The target is a thioesterase domain-containing protein from Streptomycetaceae, possibly represented here by a single domain. The site of interest combines helices with neighbouring loops and strands, and the binder is a nanobody of 113 residues.

Target sequence: MGDRPVLGVEETRLLLAEYLPGEKGLDVVEVSADGLVLTVCPSRLPVRPGGTVSGPALFAFADVAGYVAVSAYLGATPSATLTSSSISFLEAVEPGELRARVRAERIGRRTGVFTARVEDGPGRTVALATLHFAFPGSRRRAP

Starting nanobody: QVQLVESGGGLVQPGRSLRLSCAASGYRLSIASRAWYRQAPGKQRELVASINVFGGPEYADSVKGRFTISRDNGKNTVYLQMNSLKPEDTAVYYCNVLHSTYWGQGTQVTVSS

Here is the predicted structure of the unmutated complex.
Amino acid sequence: MGDRPVLGVEETRLLLAEYLPGEKGLDVVEVSADGLVLTVCPSRLPVRPGGTVSGPALFAFADVAGYVAVSAYLGATPSATLTSSSISFLEAVEPGELRARVRAERIGRRTGVFTARVEDGPGRTVALATLHFAFPGSRRRAP
Amino acid sequence: QVQLVESGGGLVQPGRSLRLSCAASGYRLSIASRAWYRQAPGKQRELVASINVFGGPEYADSVKGRFTISRDNGKNTVYLQMNSLKPEDTAVYYCNVLHSTYWGQGTQVTVSS
Repeated sequence: MGDRPVLGVEETRLLLAEYLPGEKGLDVVEVSADGLVLTVCPSRLPVRPGGTVSGPALFAFADVAGYVAVSAYLGATPSATLTSSSISFLEAVEPGELRARVRAERIGRRTGVFTARVEDGPGRTVALATLHFAFPGSRRRAP
Repeated sequence: QVQLVESGGGLVQPGRSLRLSCAASGYRLSIASRAWYRQAPGKQRELVASINVFGGPEYADSVKGRFTISRDNGKNTVYLQMNSLKPEDTAVYYCNVLHSTYWGQGTQVTVSS
């Protein structure tokens, strides 16, 4: 089937704190065979004048979640670089807690493809991203 | 290794502008929150501005309306546009990954006639 994370929630939380020190309002709430779930407090996301969360903020959230997921799937690797991405904005997003559910679609020796599904409080998908990472120079932990 | 390099400091007259840059290398997540701090002679280092991972800025009251922090994630670089400079802005300006031990070496800004 697909790859699965090698870190648990607590190990992943420690890595998040190490690589994004001082970022408040982010929490790793699940790391399982179904991937990683990251939440963000609504106060951290820029809001447009019309009262909805901005597209760039939604993308940044998906990107952060992807990076955290790479760490959970590969262990404490020292670097990963986003090389390509796409995002679809499916719904206007009112301020509120958001979840990003991230799964590895393929993990190779030097690259990985991940999907991030951004969900609102009731669980509706509001954005969907595909994220391509390169893993330069580091050996990853095999599942 | 994380490395932060500031540039853009100098000597300017009051009322003029400067733009500081902070380039980062060795950091896995190029969009990590960044901050500018400053330290004037005989004073403690103080936070001037920060920008979070999502692009949300925060400013010290003393610089609001005059300074603008921004980021270019493609270049892993954070900027501080400093307008309407005053002698009180004279300090060494340091770039920092917010709440971390990663600091640049600093760039001197001197505002005097």

Residues are numbered sequentially along each chain, without an antibody numbering scheme. All structures and effects on binding are computed, and none is measured. Each trial alters the incumbent, the best design up to that point.

In the starting model, the binder's CDR1 meets target Y19, E23, V64 and Y67. CDR2 lies against target E23, the stretch around R44 and the helix bearing F61, while CDR3 touches target P21 and G22.

The first trial combines S to R at position 30 in CDR1 with L to E at position 98 in CDR3, and the pair enhances predicted affinity. Where serine had no lasting partner, R30 forms a salt bridge with target D63. Position 98 stays peripheral, grazing target P21, and binder S33 loses its backbone hydrogen bond to target E23. Neither swap can be credited alone, and both pass into the new incumbent.

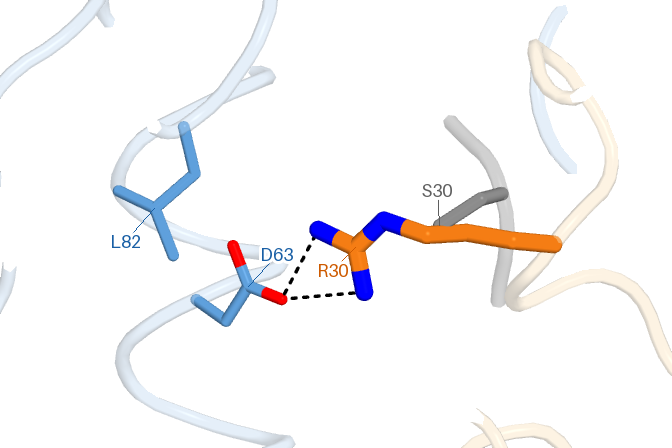
S to R at position 30 beside target D63 and L82, with the old side chain gray, the new one orange and target residues blue. The close-ups each come from a single predicted structure, whose polar contacts are dashed; the text counts only contacts that most of the models share.

Bearing A to L at position 32 in CDR1, the binder is predicted to bind with essentially unchanged strength. Leucine rests against target L20, which alanine only brushed, but the added hydrophobic contact brings no clear benefit, and alanine stays.

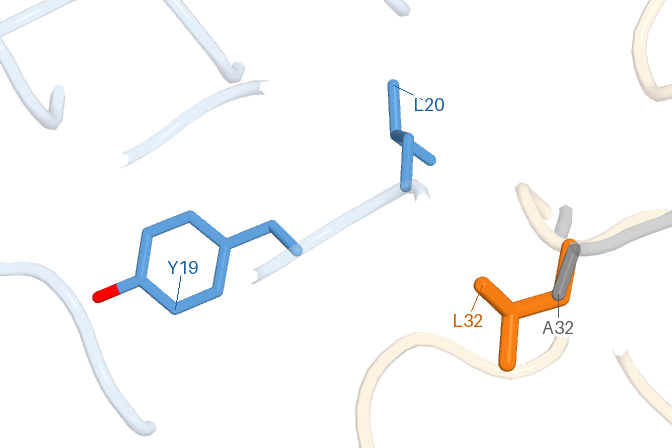
A to L at position 32, with target Y19 and L20.

With T to D at position 101 in CDR3, predicted binding resembles that of the incumbent. Neither side chain consistently reaches the target, which probably explains the indifference. Binder V53 gains contact with target L20, but the swap is not kept.

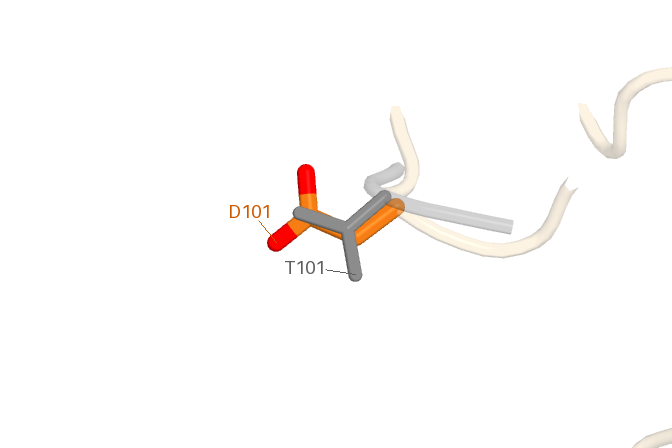
T to D at position 101, with no target residue near enough to draw.

The swap of G to W at position 56 in CDR2 reduces predicted affinity. Glycine skims target R44 and P46, whereas tryptophan leans on R44, and binder N52 gains a hydrogen bond to target E23. These added contacts do not explain the loss, although the large, rigid ring may be awkward to accommodate.

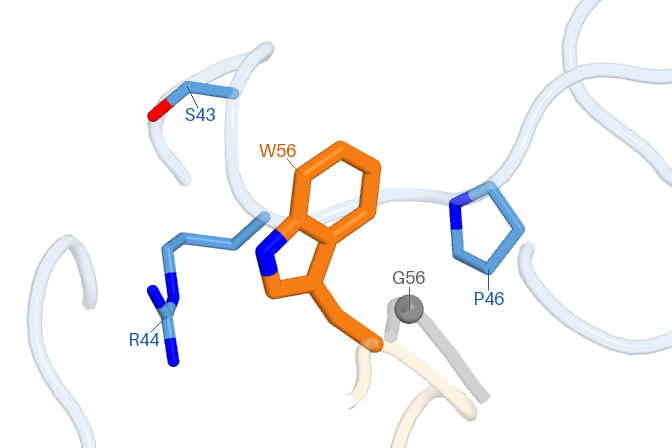
G to W at position 56, with target S43, R44 and P46.

Carrying R to K at position 30, the binder is expected to bind about as strongly as before. Lysine keeps the positive charge but does not sustain the salt bridge to target D63, so the bridge appears dispensable. Arginine remains in the incumbent.

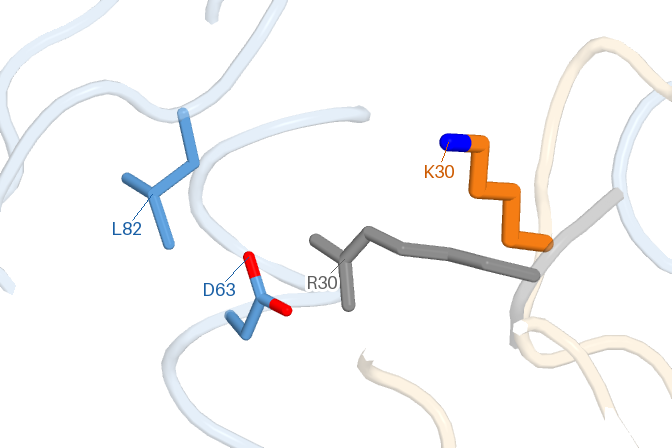
R to K at position 30, with target D63 and L82.

With F to K at position 54 in CDR2, predicted binding trails that of the incumbent. Phenylalanine occupies a largely hydrophobic pocket formed by target L26, V40, R44, L45, A60 and F61, and the lysine variant cannot be placed reliably. Burying a charge among these residues is probably costly.

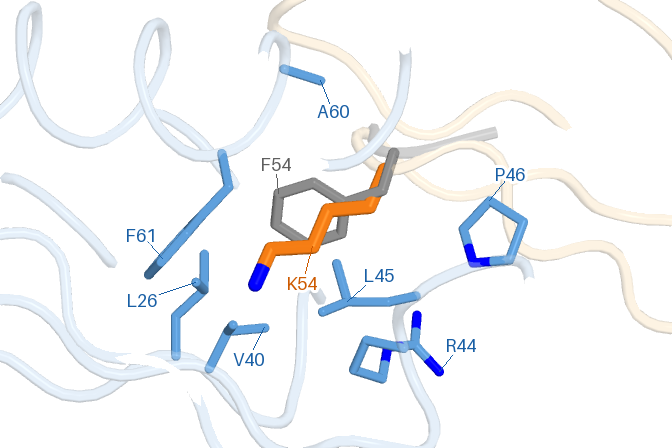
F to K at position 54, laid onto the earlier pose, with target L26, V40, R44, L45, P46, A60 and F61.

Changing E to L at position 58 in CDR2 lowers predicted affinity. Glutamate forms a salt bridge with target R44, while leucine finds no stable partner. This charge pair seems to contribute, and E58 is retained.

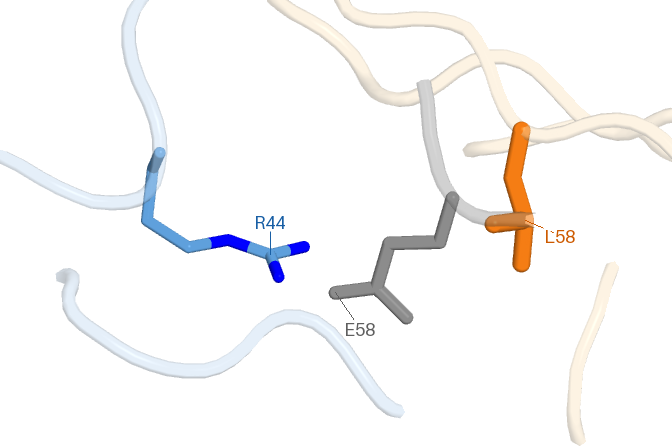
E to L at position 58, with target R44.

Given both R to K at position 28 in CDR1 and N to Y at position 52 in CDR2, the binder is predicted to bind much less strongly. R28 only grazes target E18 and Y19, while N52 hydrogen-bonds to the backbone of target R44. Replacing that small amide with a bulky ring is the more suspect change, but the variant's placement is uncertain and the swaps are not separated.

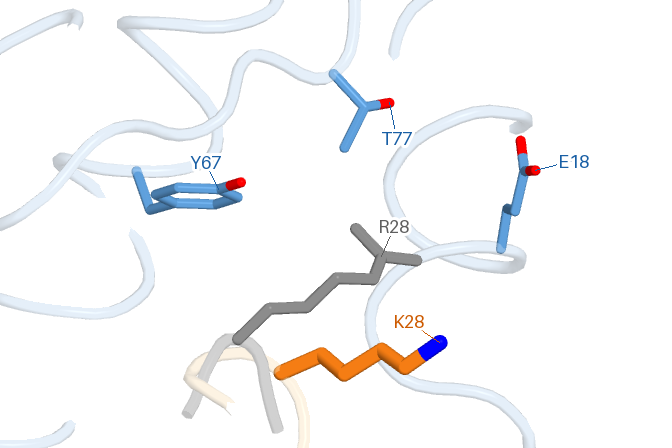
R to K at position 28, laid onto the earlier pose, with target E18, Y67 and T77.

With D in place of F at position 54, predicted binding falls far behind that of the incumbent, and no dependable binding geometry emerges. Although target R44 is nearby, a short, charged side chain is presumably a poor substitute for a ring lying against target V40, L45 and F61.

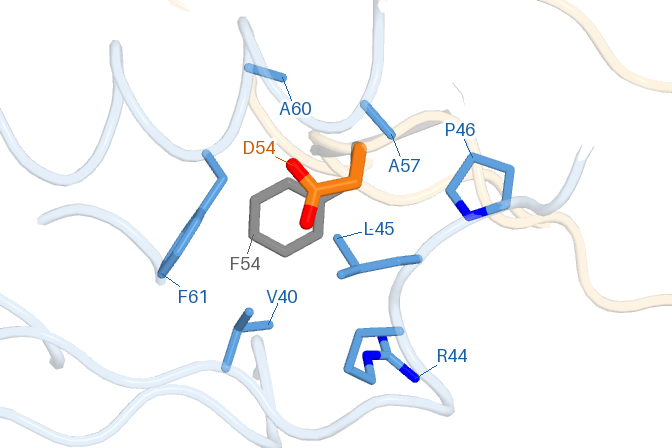
F to D at position 54, laid onto the earlier pose, with target residues including V40, R44, L45 and F61.

The swap of F to I at position 54 greatly reduces predicted affinity. The complex again becomes uncertain, even though isoleucine is hydrophobic. Together with lysine and aspartate, this suggests that the pocket needs the size and flat shape of the aromatic ring as well as its nonpolar character.

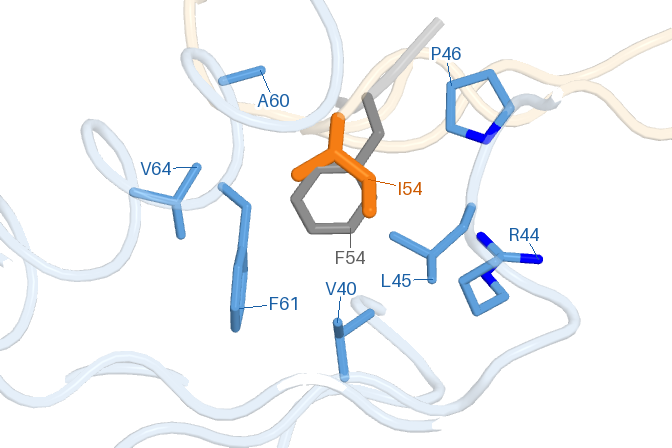
F to I at position 54, with target residues including V40, L45, A60 and F61.

Bearing R to S at position 30 and G to D at position 55 in CDR2, the binder is expected to bind far more weakly. Serine removes the group that paired with target D63, and aspartate adds a charge where glycine just reaches target P46. The variant has no reliable placement. Since the bridge was dispensable earlier, suspicion falls on position 55, though this pair cannot settle the matter.

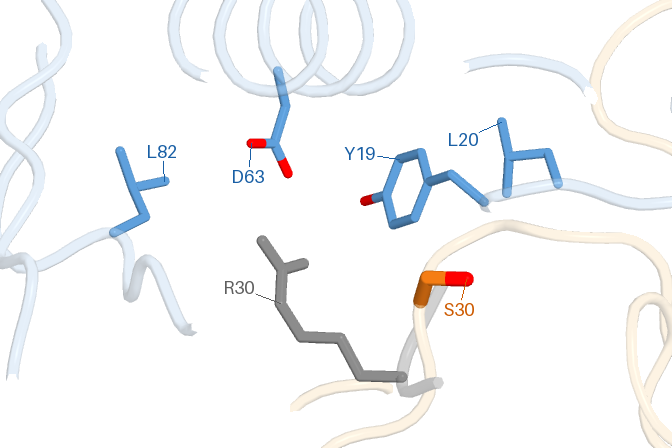
R to S at position 30, laid onto the earlier pose, with target Y19, L20, D63 and L82.

With G to L at position 55 alone, predicted binding lags far behind that of the incumbent, and the modelled arrangement is again unreliable. Glycine's own contact with target P46 is slight, so its value may lie in leaving room, or in permitting a backbone turn that seats binder F54. Either would also disfavor aspartate.

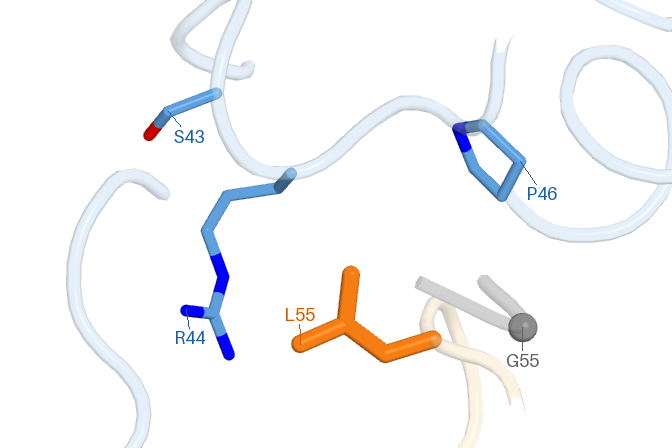
G to L at position 55, with target S43, R44 and P46.

The swap of R to P at position 28 is roughly neutral for predicted affinity. Light contact with target E18 and Y19 gives way to equally light contact with target Y67 and P78. Arginine stays, but this tolerance strengthens the suspicion that position 52 caused the earlier paired loss.

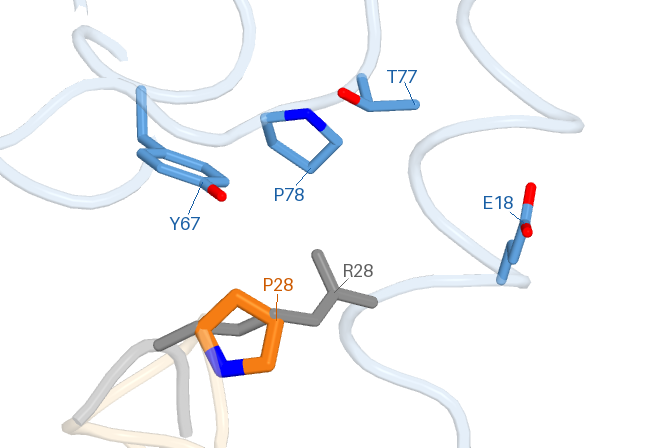
R to P at position 28, with target E18, Y67, T77 and P78.

Bearing I to F at position 31 in CDR1, the binder is predicted to bind much more strongly. Isoleucine lay against target Y19, whereas phenylalanine settles among target L20, D63, V64 and Y67. Binder L29 also gains target P21 and binder F54 gains target A57, while binder S33 loses its remaining hydrogen bond to target E23. The ring probably fills a mostly nonpolar hollow between loop and helix more completely. This variant becomes the incumbent.

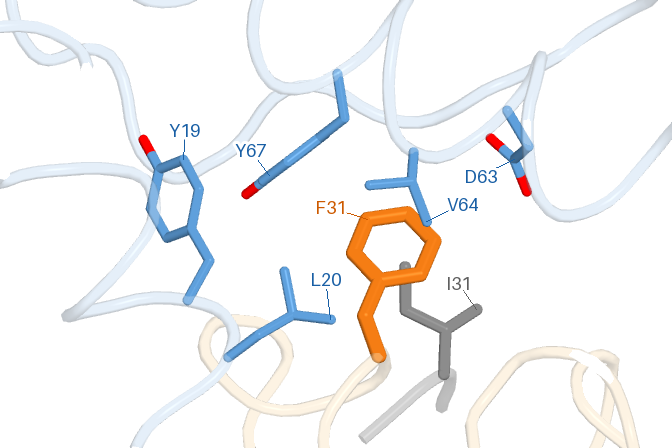
I to F at position 31, with target Y19, L20, D63, V64 and Y67.

With F to I at position 31 and G to F at position 56, predicted binding trails that of the incumbent. I31 still meets target L20, V64 and Y67 but not D63, and the new contacts of binder L29 and F54 disappear. F56 covers target R44 and P46, and binder N52 hydrogen-bonds to target E23. Reversing the previous gain could account for the decline, so the effect of F56 remains unresolved.

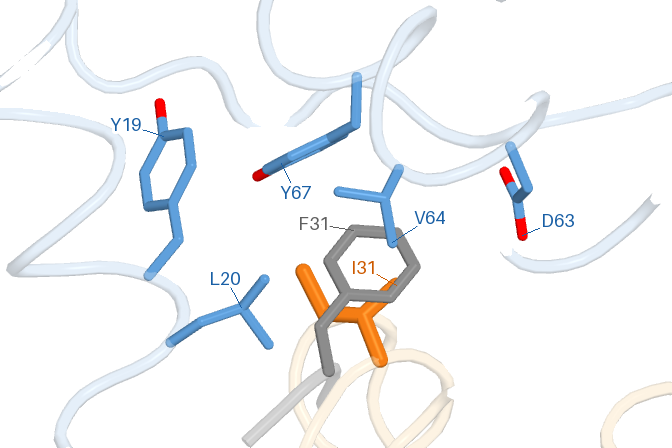
F to I at position 31, with target Y19, L20, D63, V64 and Y67.

The swap of G to L at position 56 enhances predicted affinity. Glycine only skimmed target P46, while leucine lies against both R44 and P46, although binder F54 loses target A57. A moderate, flexible hydrophobic side chain may fit this surface better than a ring, with the caveat that both aromatics were tested alongside binder I31. L56 joins the incumbent.

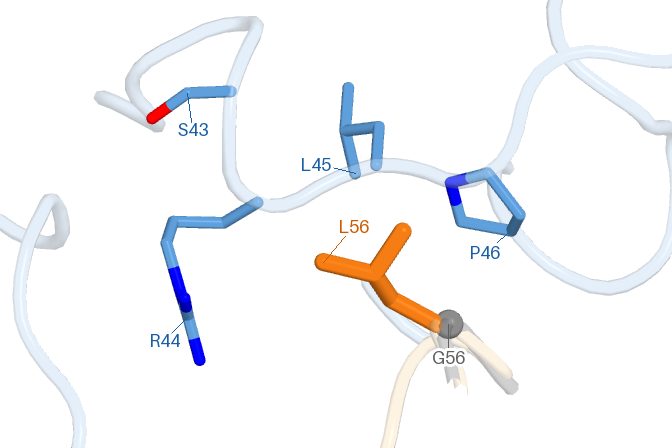
G to L at position 56, with target S43, R44, L45 and P46.

Carrying R to F at position 30, the binder shows about the same predicted strength. In this incumbent, arginine rests on target Y67 instead of pairing with D63, and phenylalanine does likewise. Positive charge appears unnecessary here, and the swap is not adopted.

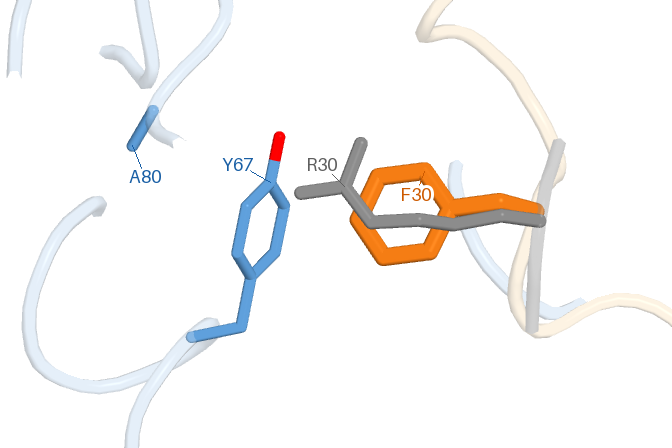
R to F at position 30, with target Y67 and A80.

With F to V at position 31 and N to V at position 52, predicted binding falls far short of the incumbent's. V31 lacks the ring that spanned target L20, V64 and Y67, and V52 has no side-chain group to hydrogen-bond with the backbone of target R44. The resulting complex is uncertain, and either swap or both could be responsible.

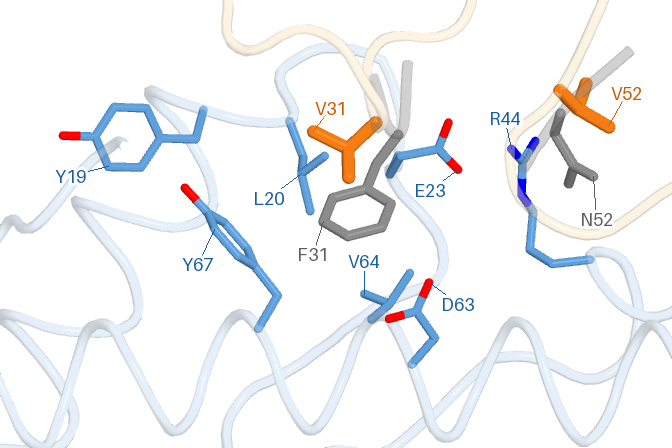
F to V at position 31 and N to V at position 52, with target residues including L20, R44, V64 and Y67.

The best design overall therefore carries R30, F31, L56 and E98. Its interface is modelled with confidence, and its predicted binding far exceeds that of the starting nanobody.

Final nanobody: QVQLVESGGGLVQPGRSLRLSCAASGYRLRFASRAWYRQAPGKQRELVASINVFGLPEYADSVKGRFTISRDNGKNTVYLQMNSLKPEDTAVYYCNVEHSTYWGQGTQVTVSS

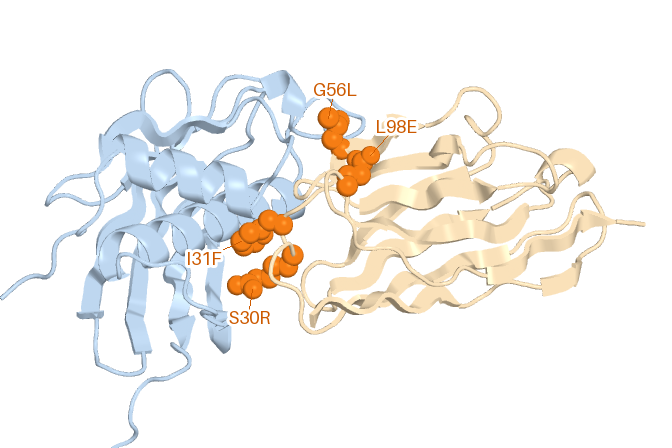
The final complex, with the target pale blue, the binder pale orange and the side chains that differ from the start as orange spheres.

Against this target, the predictions favor two aromatic anchors on the binder: F31 among target L20, D63, V64 and Y67, and F54 in the pocket lined by target L26, V40, L45, A60 and F61. Around the second, they favor glycine at position 55, leucine at 56 over target R44 and P46, and glutamate at 58, which paired with R44 when tested. Asparagine at 52, bonded to the backbone of R44, also seems worth keeping, although it was never changed alone. Binder positions 28, 30, 32 and 101 tolerate the single swaps tried. The changes to avoid are smaller aliphatic residues at either anchor, charge at 54, a side chain at 55, loss of the acid at 58 and probably tryptophan at 56.